# Antibody Fv design against a chagasin domain-containing protein

The target was the proteinase inhibitor I42 chagasin domain-containing protein from Pseudomonadota.

Target sequence: MDSPSLSIRSTASKRELVFSQRQDERFHVELKGFEVSASTDVWAYTDAAGLNNLFQELGSLDKPWQGDRSWGAIEGDFSLSATCTSLGSVTFRVKIRGAQGAPEEWEVSAGLVIEFGQLEQIARSSNAFFCT

Starting Fv, numbered sequentially along each chain: VH: QVQLQQSDAELVKPGASVKISCKASGYNVIRYAIHWVKQKPEQGLEWIGYIALLNGKTKYNEKFKGKATLTADKSSSTAYMQLNSLTSEDSAVYFCKMGRYQYWGQGTTLTVSS VL: DIVMTQSQKFMSTSLGNRVSVTCKASQNVGNYLAWFQQKPGQSPKTLIYSASIRFSGVPDRFTGSGSGTDFTLTINNVQSEDLAEYFCQQIYRPPYTFGGGTKLEIK

Co-folded model of the target and the binder:
């Protein structure tokens, strides 16, 4: 029986951002499918709902916005920043860190492009992932 | 470079309250949670709870609800633990710990004695 | 609550030997396990997190292994400064419980 997941697929490439293994204050994040692969466990403490709130906010917008809308786990495991062009091209800037505090500590940053019209479905999928 | 400095040892009477402090200093310390841990001889270590310095939100070990209250002063990067209705069972060394695994404070010895 | 069991409360060894400290969880905790060292009169120090990742500044003679329910801290080439008590802790689900500890003596 598969665990629930949230998947966001790029419209510009095979890049995919996947959230899985939701458990209380934690979830797993993976970036895959195009040139760069990285994953880490995210400990959001009491603020795991903050990522869901970001997706709900984005999904409630009726037109493109200006500036960044973002969420990041305290202590830096993962962050997501969303920008939008006037024509509705949305870019998620994804940052993932692993092995924090160890000699082989790493960080990956990459963009993932979607269309503004997909934000409502992402918000629904996010709510299903975080609220079950 | 990152340091946690706890307040001095306390000697108190049963029924009193005490407030132990844990000041974080160093780079980017406000972005961390502060965890609290109790250590009694022969009983080992017990996790009390945590407080996120950035937003003041807490999580408690159910065993310590009503006994411990965690607060923070964001501007000074200081976490506090208040222990109420003290009994001899509360006599222990109390540690703060910054973040998931990073740094431990030096400990604060609490002695509850008539 | 998840019970963390360190069945060996005391261990004795000689300089240069290899020792293994074990920790068993009462339920699957994935890799959400840390190992701490506490020397007499001192606060704990982090050795290993995520079951196997060594914290910066920790000698490479300390290694962590295992996942799920069975975990091991291995100390290779034991040195005199390794005289300490070793604790595991799970951080999978609150309350984040510790093992009872294993005291290592150096003969």
């Amino acid at each position: 029986m598969d665990s629930p997941s949230l998947s966001i697929r790029s419209t510009a490439s095979k890049r995919e951002l996947v959230f899985s293994q939701r458990q209380d204050e934690r979830f797993h994040v993976e970036l895959k499918g195009f040139e760069v692969s990285a994953s880490t466990d995210v400990w959001a403490y009491t603020d795991a709902a903050g990522l869901n709130n970001l997706f709900q906010e984005l999904g409630s917008l009726d037109k493109p916005w200006q500036g960044d809308r973002s969420w990041g786990a305290i202590e830096g495991d993962f962050s997501l920043s969303a920008t939008c062009t006037s024509l509705g091209s949305v870019t998620f800037r994804v940052k993932i860190r692993g092995a924090q505090g160890a000699p082989e500590e790493w960080e990956v940053s990459a963009g993932l492009v979607i269309e503004f019209g997909q934000l409502e479905q992402i918000a629904r999928s996010s709510n299903a992932f975080f609220c079950t | 470079q990152v340091q946690l400095q706890q307040s001095d040892a306390e000697l108190v009477k049963p029924g009193a309250s005490v407030k132990i402090s844990c000041k974080a200093s160093g780079y980017n310390v406000i972005r961390y949670a502060i965890h609290w841990v109790k250590q009694k001889p022969e009983q080992g270590l017990e996790w009390i709870g945590y407080i996120a310095l950035l937003n003041g939100k807490t999580k408690y070990n159910e065993k310590f609800k009503g006994k411990a209250t965690l607060t923070a002063d964001k501007s000074s990067s200081t976490a506090y633990m208040q222990l109420n209705s003290l009994t001899s069972e509360d006599s222990a060394v109390y540690f703060c710990k910054m973040g998931r695994y990073q740094y431990w404070g030096q400990g604060t010895t609490l002695t509850v004695s008539s | 609550d998840i019970v963390m069991t360190q069945s060996q409360k005391f261990m004795s060894t000689s300089l240069g030997n290899r020792v293994s400290v074990t920790c068993k969880a009462s339920q699957n905790v994935g890799n959400y396990l840390a190992w701490f060292q506490q020397k007499p009169g001192q606060s704990p120090k982090t050795l290993i997190y995520s079951a196997s990742i060594r914290f910066s500044g920790v000698p490479d003679r300390f290694t962590g292994s295992g996942s799920g329910t069975d975990f091991t801290l291995t100390i290779n080439n034991v040195q005199s400064e390794d005289l300490a008590e070793y604790f595991c802790q799970q951080i999978y689900r609150p309350p984040y419980t510790f093992g009872g500890g294993t005291k290592l003596e150096i003969k």

All structures and effects on binding were computed, and none was tested experimentally.

## 1. Heavy-chain Y32K and light-chain G30R

Heavy-chain Y32 packed against target E75, while light-chain G30 made no lasting contact. The pair was expected to enhance affinity and was carried forward. Light-chain R30 formed a hydrogen bond to target Q21 and a salt bridge with D41, whereas heavy-chain K32 only grazed target I74 and E75. Positive charge probably suited this acidic surface, although neither mutation was tested alone.

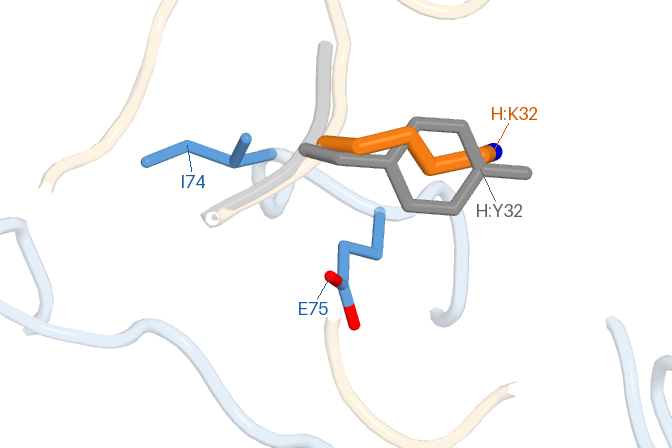
Heavy-chain Y32K near target I74 and E75, with the old side chain gray, the new one orange and target residues blue. In every panel, a dashed line is a polar contact in that particular model; the description keeps to bonds found in a majority of the models.

## 2. Heavy-chain R100W and light-chain R54Q

Heavy-chain R100 packed on target W43 and formed salt bridges with E75 and D77; light-chain R54 brushed target A102 and P103. This candidate was inferior by the score to the best design so far. Heavy-chain W100 kept the packing but lost both salt bridges, the likely cause, while light-chain Q54 remained peripheral.

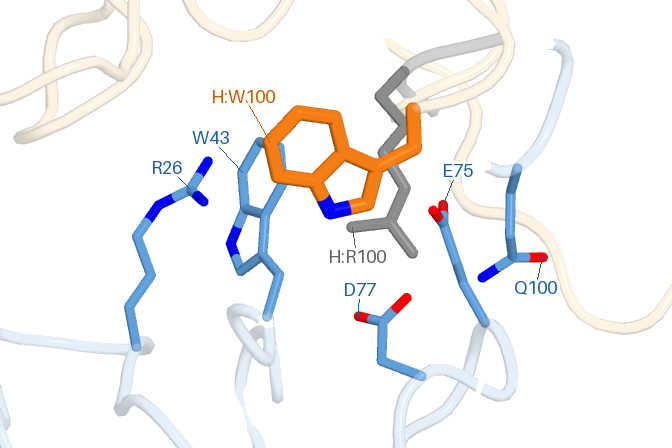
Heavy-chain R100W with target R26, W43, E75, D77 and Q100.

## 3. Heavy-chain Y50E and light-chain R30W

Heavy-chain Y50 packed against target E25, Y45 and T46, hydrogen bonding to E25 and the T46 backbone. Light-chain R30 engaged target Q21 and D41. Predicted affinity fell sharply. Heavy-chain E50 retained only the packing on target Y45, and light-chain W30 had no stable partner. Placing a carboxylate near target E25 may have compounded these losses.

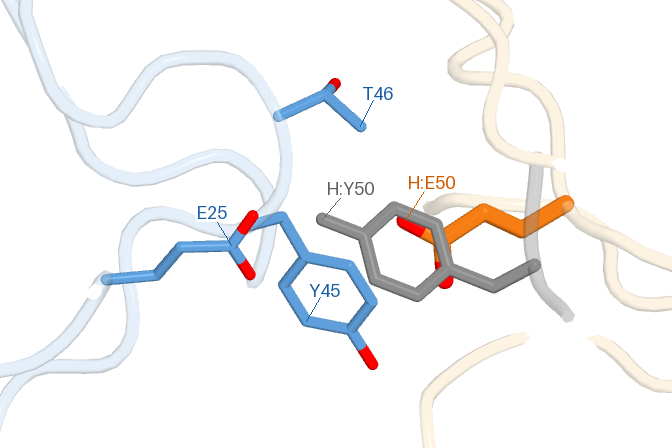
Heavy-chain Y50E with target E25, Y45 and T46.

## 4. Light-chain R30K and R93Q

Light-chain R30 bonded to target Q21 and D41, and light-chain R93 lightly touched target Q23. The mutations were expected to make little difference and were not kept. Light-chain K30 merely grazed target Q21, and light-chain Q93 stayed marginal, suggesting that the specific bonds of R30 were dispensable, at least with the charge retained.

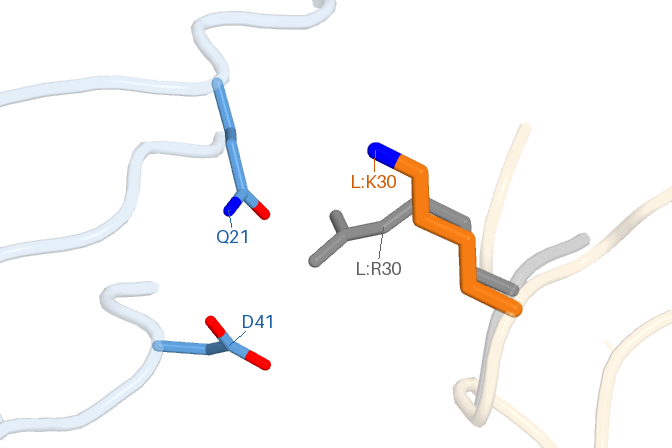
Light-chain R30K with target Q21 and D41.

## 5. Heavy-chain Y50L and light-chain R30Q

These mutations replaced the tyrosine spanning target E25, Y45 and T46 and the arginine reaching target Q21 and D41. Together they were expected to hurt. Heavy-chain L50 packed only on target Y45, and light-chain Q30 skimmed target Q23. Leucine could not reproduce the tyrosine's hydrogen bonds, though the lost light-chain charge may also have mattered.

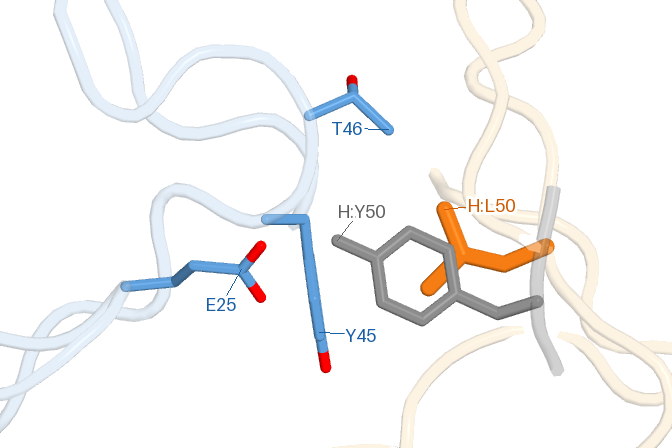
Heavy-chain Y50L with target E25, Y45 and T46.

## 6. Heavy-chain Y50P and light-chain S56T

Heavy-chain Y50 contacted target E25, Y45 and T46; light-chain S56 hydrogen bonded to the target G101 backbone and packed on P103. By the score, the candidate was level with the best design so far, which was retained. The pose shifted: heavy-chain P50 packed on target Y45 and I74, heavy-chain H35 bonded to target E75, and light-chain T56 kept one bond to target G101. This rearrangement may have offset the missing tyrosine.

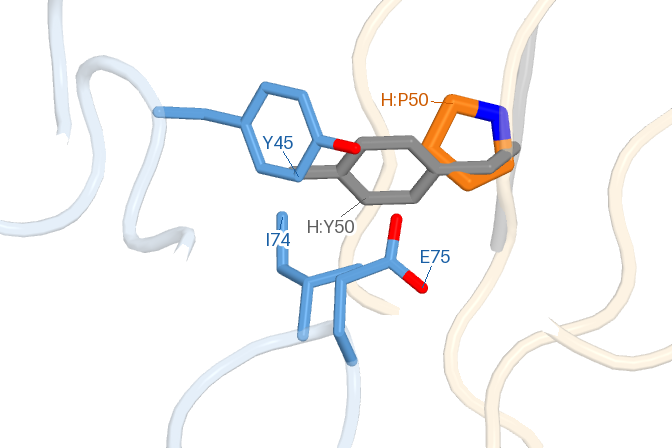
Heavy-chain Y50P with target Y45, I74 and E75, the old binder superimposed on the new pose.

## 7. Heavy-chain T58Y and light-chain F55M

Heavy-chain T58 lay at the edge of target T46, and light-chain F55 packed on target G101. Expected affinity was essentially unchanged, and neither mutation was adopted. Both replacements made the same contacts as before, implying that the packing on target G101 did not require an aromatic ring.

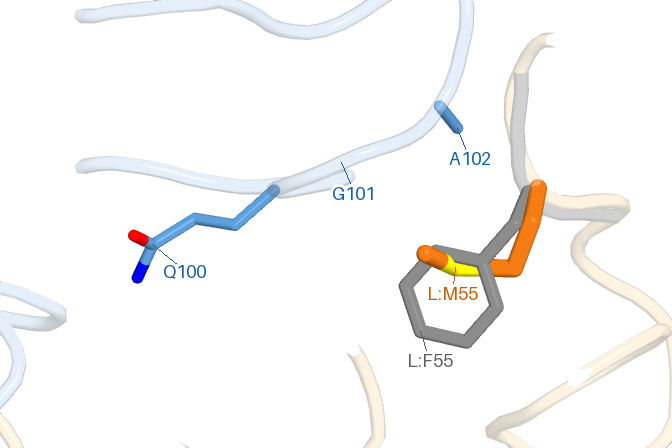
Light-chain F55M with target Q100, G101 and A102.

## 8. Heavy-chain R31K, A52L and T58A

All three original residues made only glancing contacts: R31 with target A73, I74 and E75, A52 with target I74, and T58 with target T46. The combination was superior by the score and became the best design so far. Heavy-chain L52 packed on target Y45 and I74, while K31 and A58 remained peripheral. Filling that hydrophobic patch plausibly outweighed a lost hydrogen bond between light-chain Y96 and target E25, but the leucine's effect was not isolated.

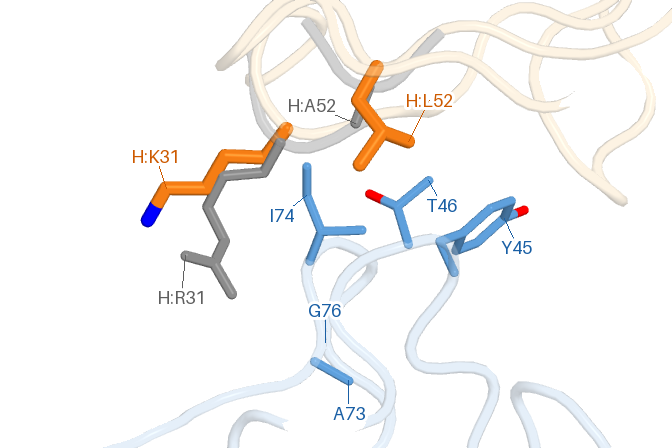
Heavy-chain R31K and A52L with target Y45, T46, A73, I74 and G76.

## 9. Light-chain R93S and P94T

Light-chain R93 brushed target Q23, and light-chain P94 packed on target D24. The pair was expected neither to help nor to hurt and was set aside. Both new residues touched the target only lightly, while a new hydrogen bond from light-chain Y92 to target Q23 may have compensated for the lost packing.

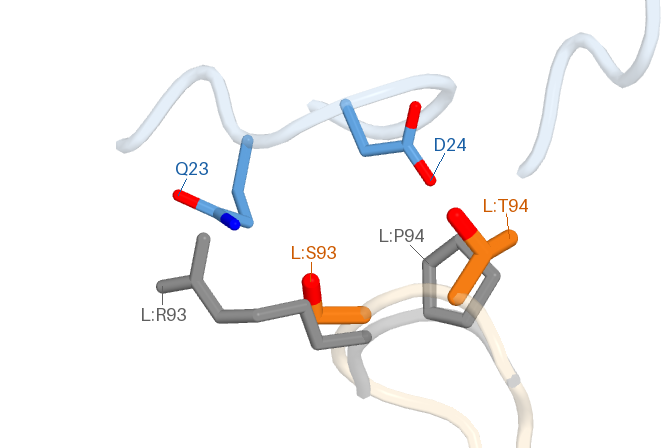
Light-chain R93S and P94T with target Q23 and D24.

## 10. Heavy-chain A33R and R100W with light-chain F55W

Heavy-chain A33 packed on target Y45 and bonded through its backbone to E75, heavy-chain R100 paired with target E75 and D77, and light-chain F55 rested on target G101. This candidate was markedly inferior by the score. Its binding mode could not be modeled reliably, so contacts offered no explanation. Crowding and the loss of charge at heavy-chain position 100 were possible causes.

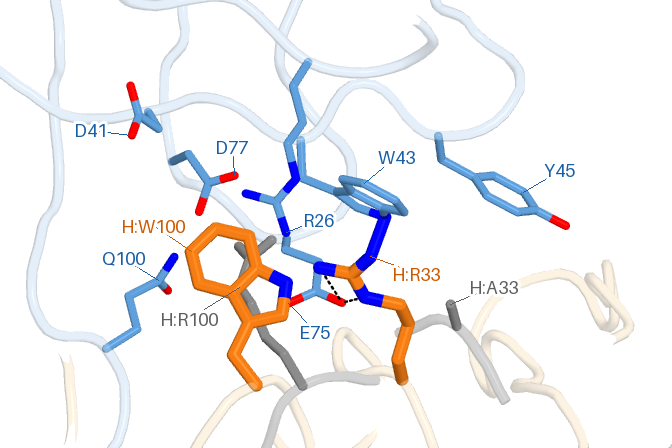
Heavy-chain R100W and A33R with target R26, D41, W43, Y45, E75, D77 and Q100.

## 11. Heavy-chain R100E and light-chain Y96E

Heavy-chain R100 formed salt bridges with target E75 and D77, and light-chain Y96 packed on target W43. The two glutamates were expected to reduce affinity. Both made only faint contacts, and the salt bridges disappeared. Reversing the charge that faced two target carboxylates was probably unfavorable.

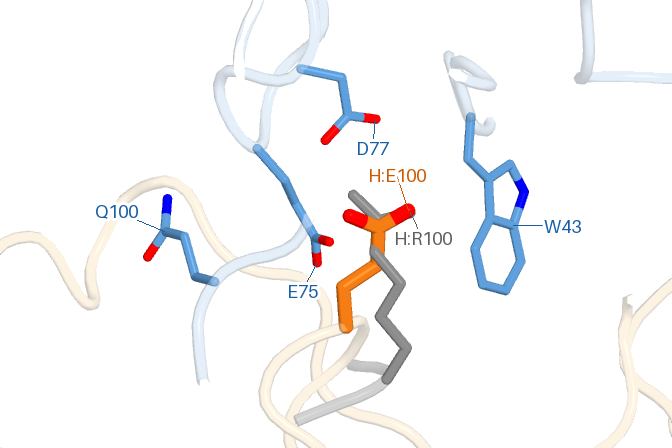
Heavy-chain R100E with target W43, E75, D77 and Q100.

## 12. Heavy-chain Y101F and light-chain Y96D

Heavy-chain Y101 packed on and hydrogen bonded to target Q100; light-chain Y96 lay against target W43. The score was about the same, and the mutations were dropped. Both replacements made only slight contact with the target. Tolerance of an acid at light-chain position 96 suggested that heavy-chain R100E had been the main liability in candidate 11.

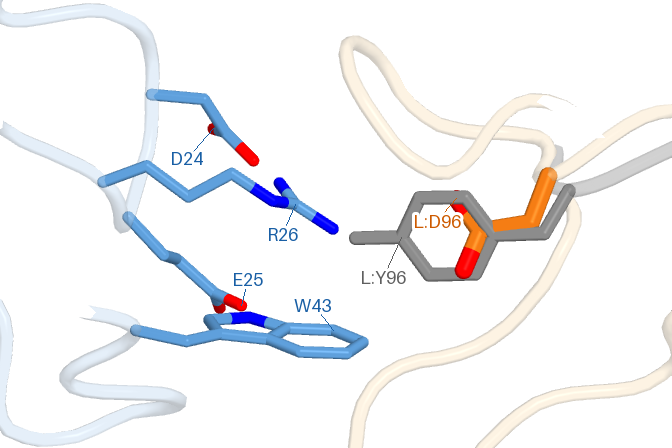
Light-chain Y96D with target D24, E25, R26 and W43.

## 13. Heavy-chain L54F and K57S with light-chain Y32D

Heavy-chain L54 and K57 packed on target I74 and T46, respectively. Light-chain Y32 packed on target R26 and D41 and hydrogen bonded to the latter. No appreciable change in affinity was predicted, so the best design so far stood. Heavy-chain F54 preserved the packing, and S57 hydrogen bonded to target T46. Light-chain D32 gained a salt bridge with target R26 but sat near D41, so attraction and repulsion may have canceled.

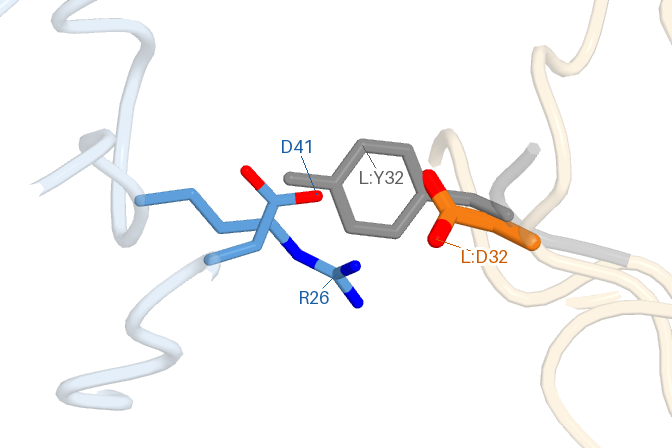
Light-chain Y32D with target R26 and D41.

## 14. Heavy-chain R100K and light-chain Y32F

Heavy-chain R100 bridged target E75 and D77, while light-chain Y32 lay on target R26 and D41, hydrogen bonding to D41. These mutations were expected to help, and both were retained. Heavy-chain K100 kept only the salt bridge with target D77, and light-chain F32 kept its packing without the hydrogen bond. The positive charge and the ring survived, but the contacts did not explain the gain.

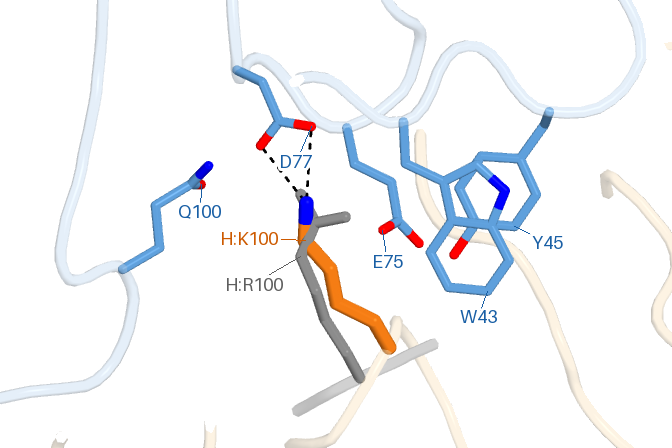
Heavy-chain R100K with target W43, Y45, E75, D77 and Q100.

## 15. Heavy-chain Y50M with light-chain F32Y and P94T

Heavy-chain Y50 engaged target E25, Y45 and T46, light-chain F32 packed on target R26 and D41, and light-chain P94 on target D24. A large reduction in affinity was expected. Heavy-chain M50 packed only on target Y45, light-chain Y32 preserved its packing, and light-chain T94 lost contact. Because P94T had been tolerated in candidate 9, losing heavy-chain Y50 was the likeliest cause, perhaps aggravated by the reversion at light-chain position 32.

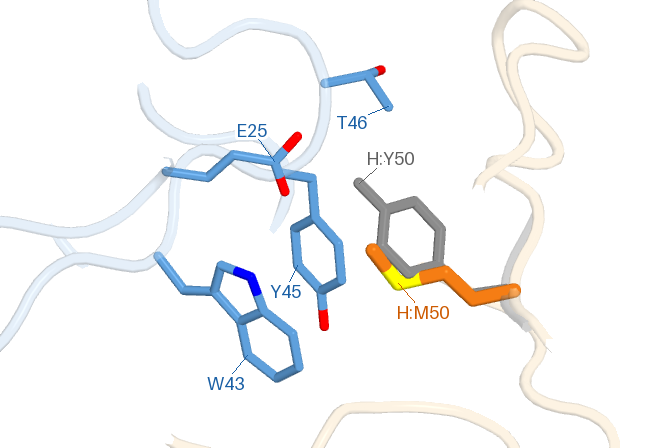
Heavy-chain Y50M with target E25, W43, Y45 and T46.

## Final design and target preferences

Candidate 14 was the best overall, far superior to the start by the score, with a confidently modeled interface. It carried heavy-chain R31K, Y32K, A52L, T58A and R100K, and light-chain G30R and Y32F.

Final Fv: VH: QVQLQQSDAELVKPGASVKISCKASGYNVIKKAIHWVKQKPEQGLEWIGYILLLNGKAKYNEKFKGKATLTADKSSSTAYMQLNSLTSEDSAVYFCKMGKYQYWGQGTTLTVSS VL: DIVMTQSQKFMSTSLGNRVSVTCKASQNVRNFLAWFQQKPGQSPKTLIYSASIRFSGVPDRFTGSGSGTDFTLTINNVQSEDLAEYFCQQIYRPPYTFGGGTKLEIK

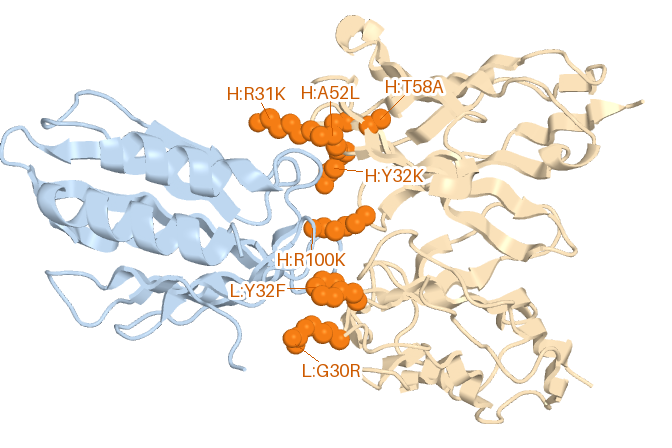
The final complex, with the target pale blue, the binder pale orange and side chains differing from the start as orange spheres.

The predictions favored a positive side chain at heavy-chain position 100 facing target D77, and tyrosine at heavy-chain position 50 spanning target E25, Y45 and T46. The better designs also placed leucine at heavy-chain position 52 against target Y45 and I74, phenylalanine at light-chain position 32 over target R26 and D41, and a basic residue at light-chain position 30 near target Q21. Because mutations came in groups, these individual preferences remained inferences.

Light-chain positions 93 and 96 and heavy-chain position 58 appeared permissive. The predictions argued against tryptophan or glutamate at heavy-chain position 100, and against replacing heavy-chain Y50, where only proline, accompanied by a shifted pose, broke even.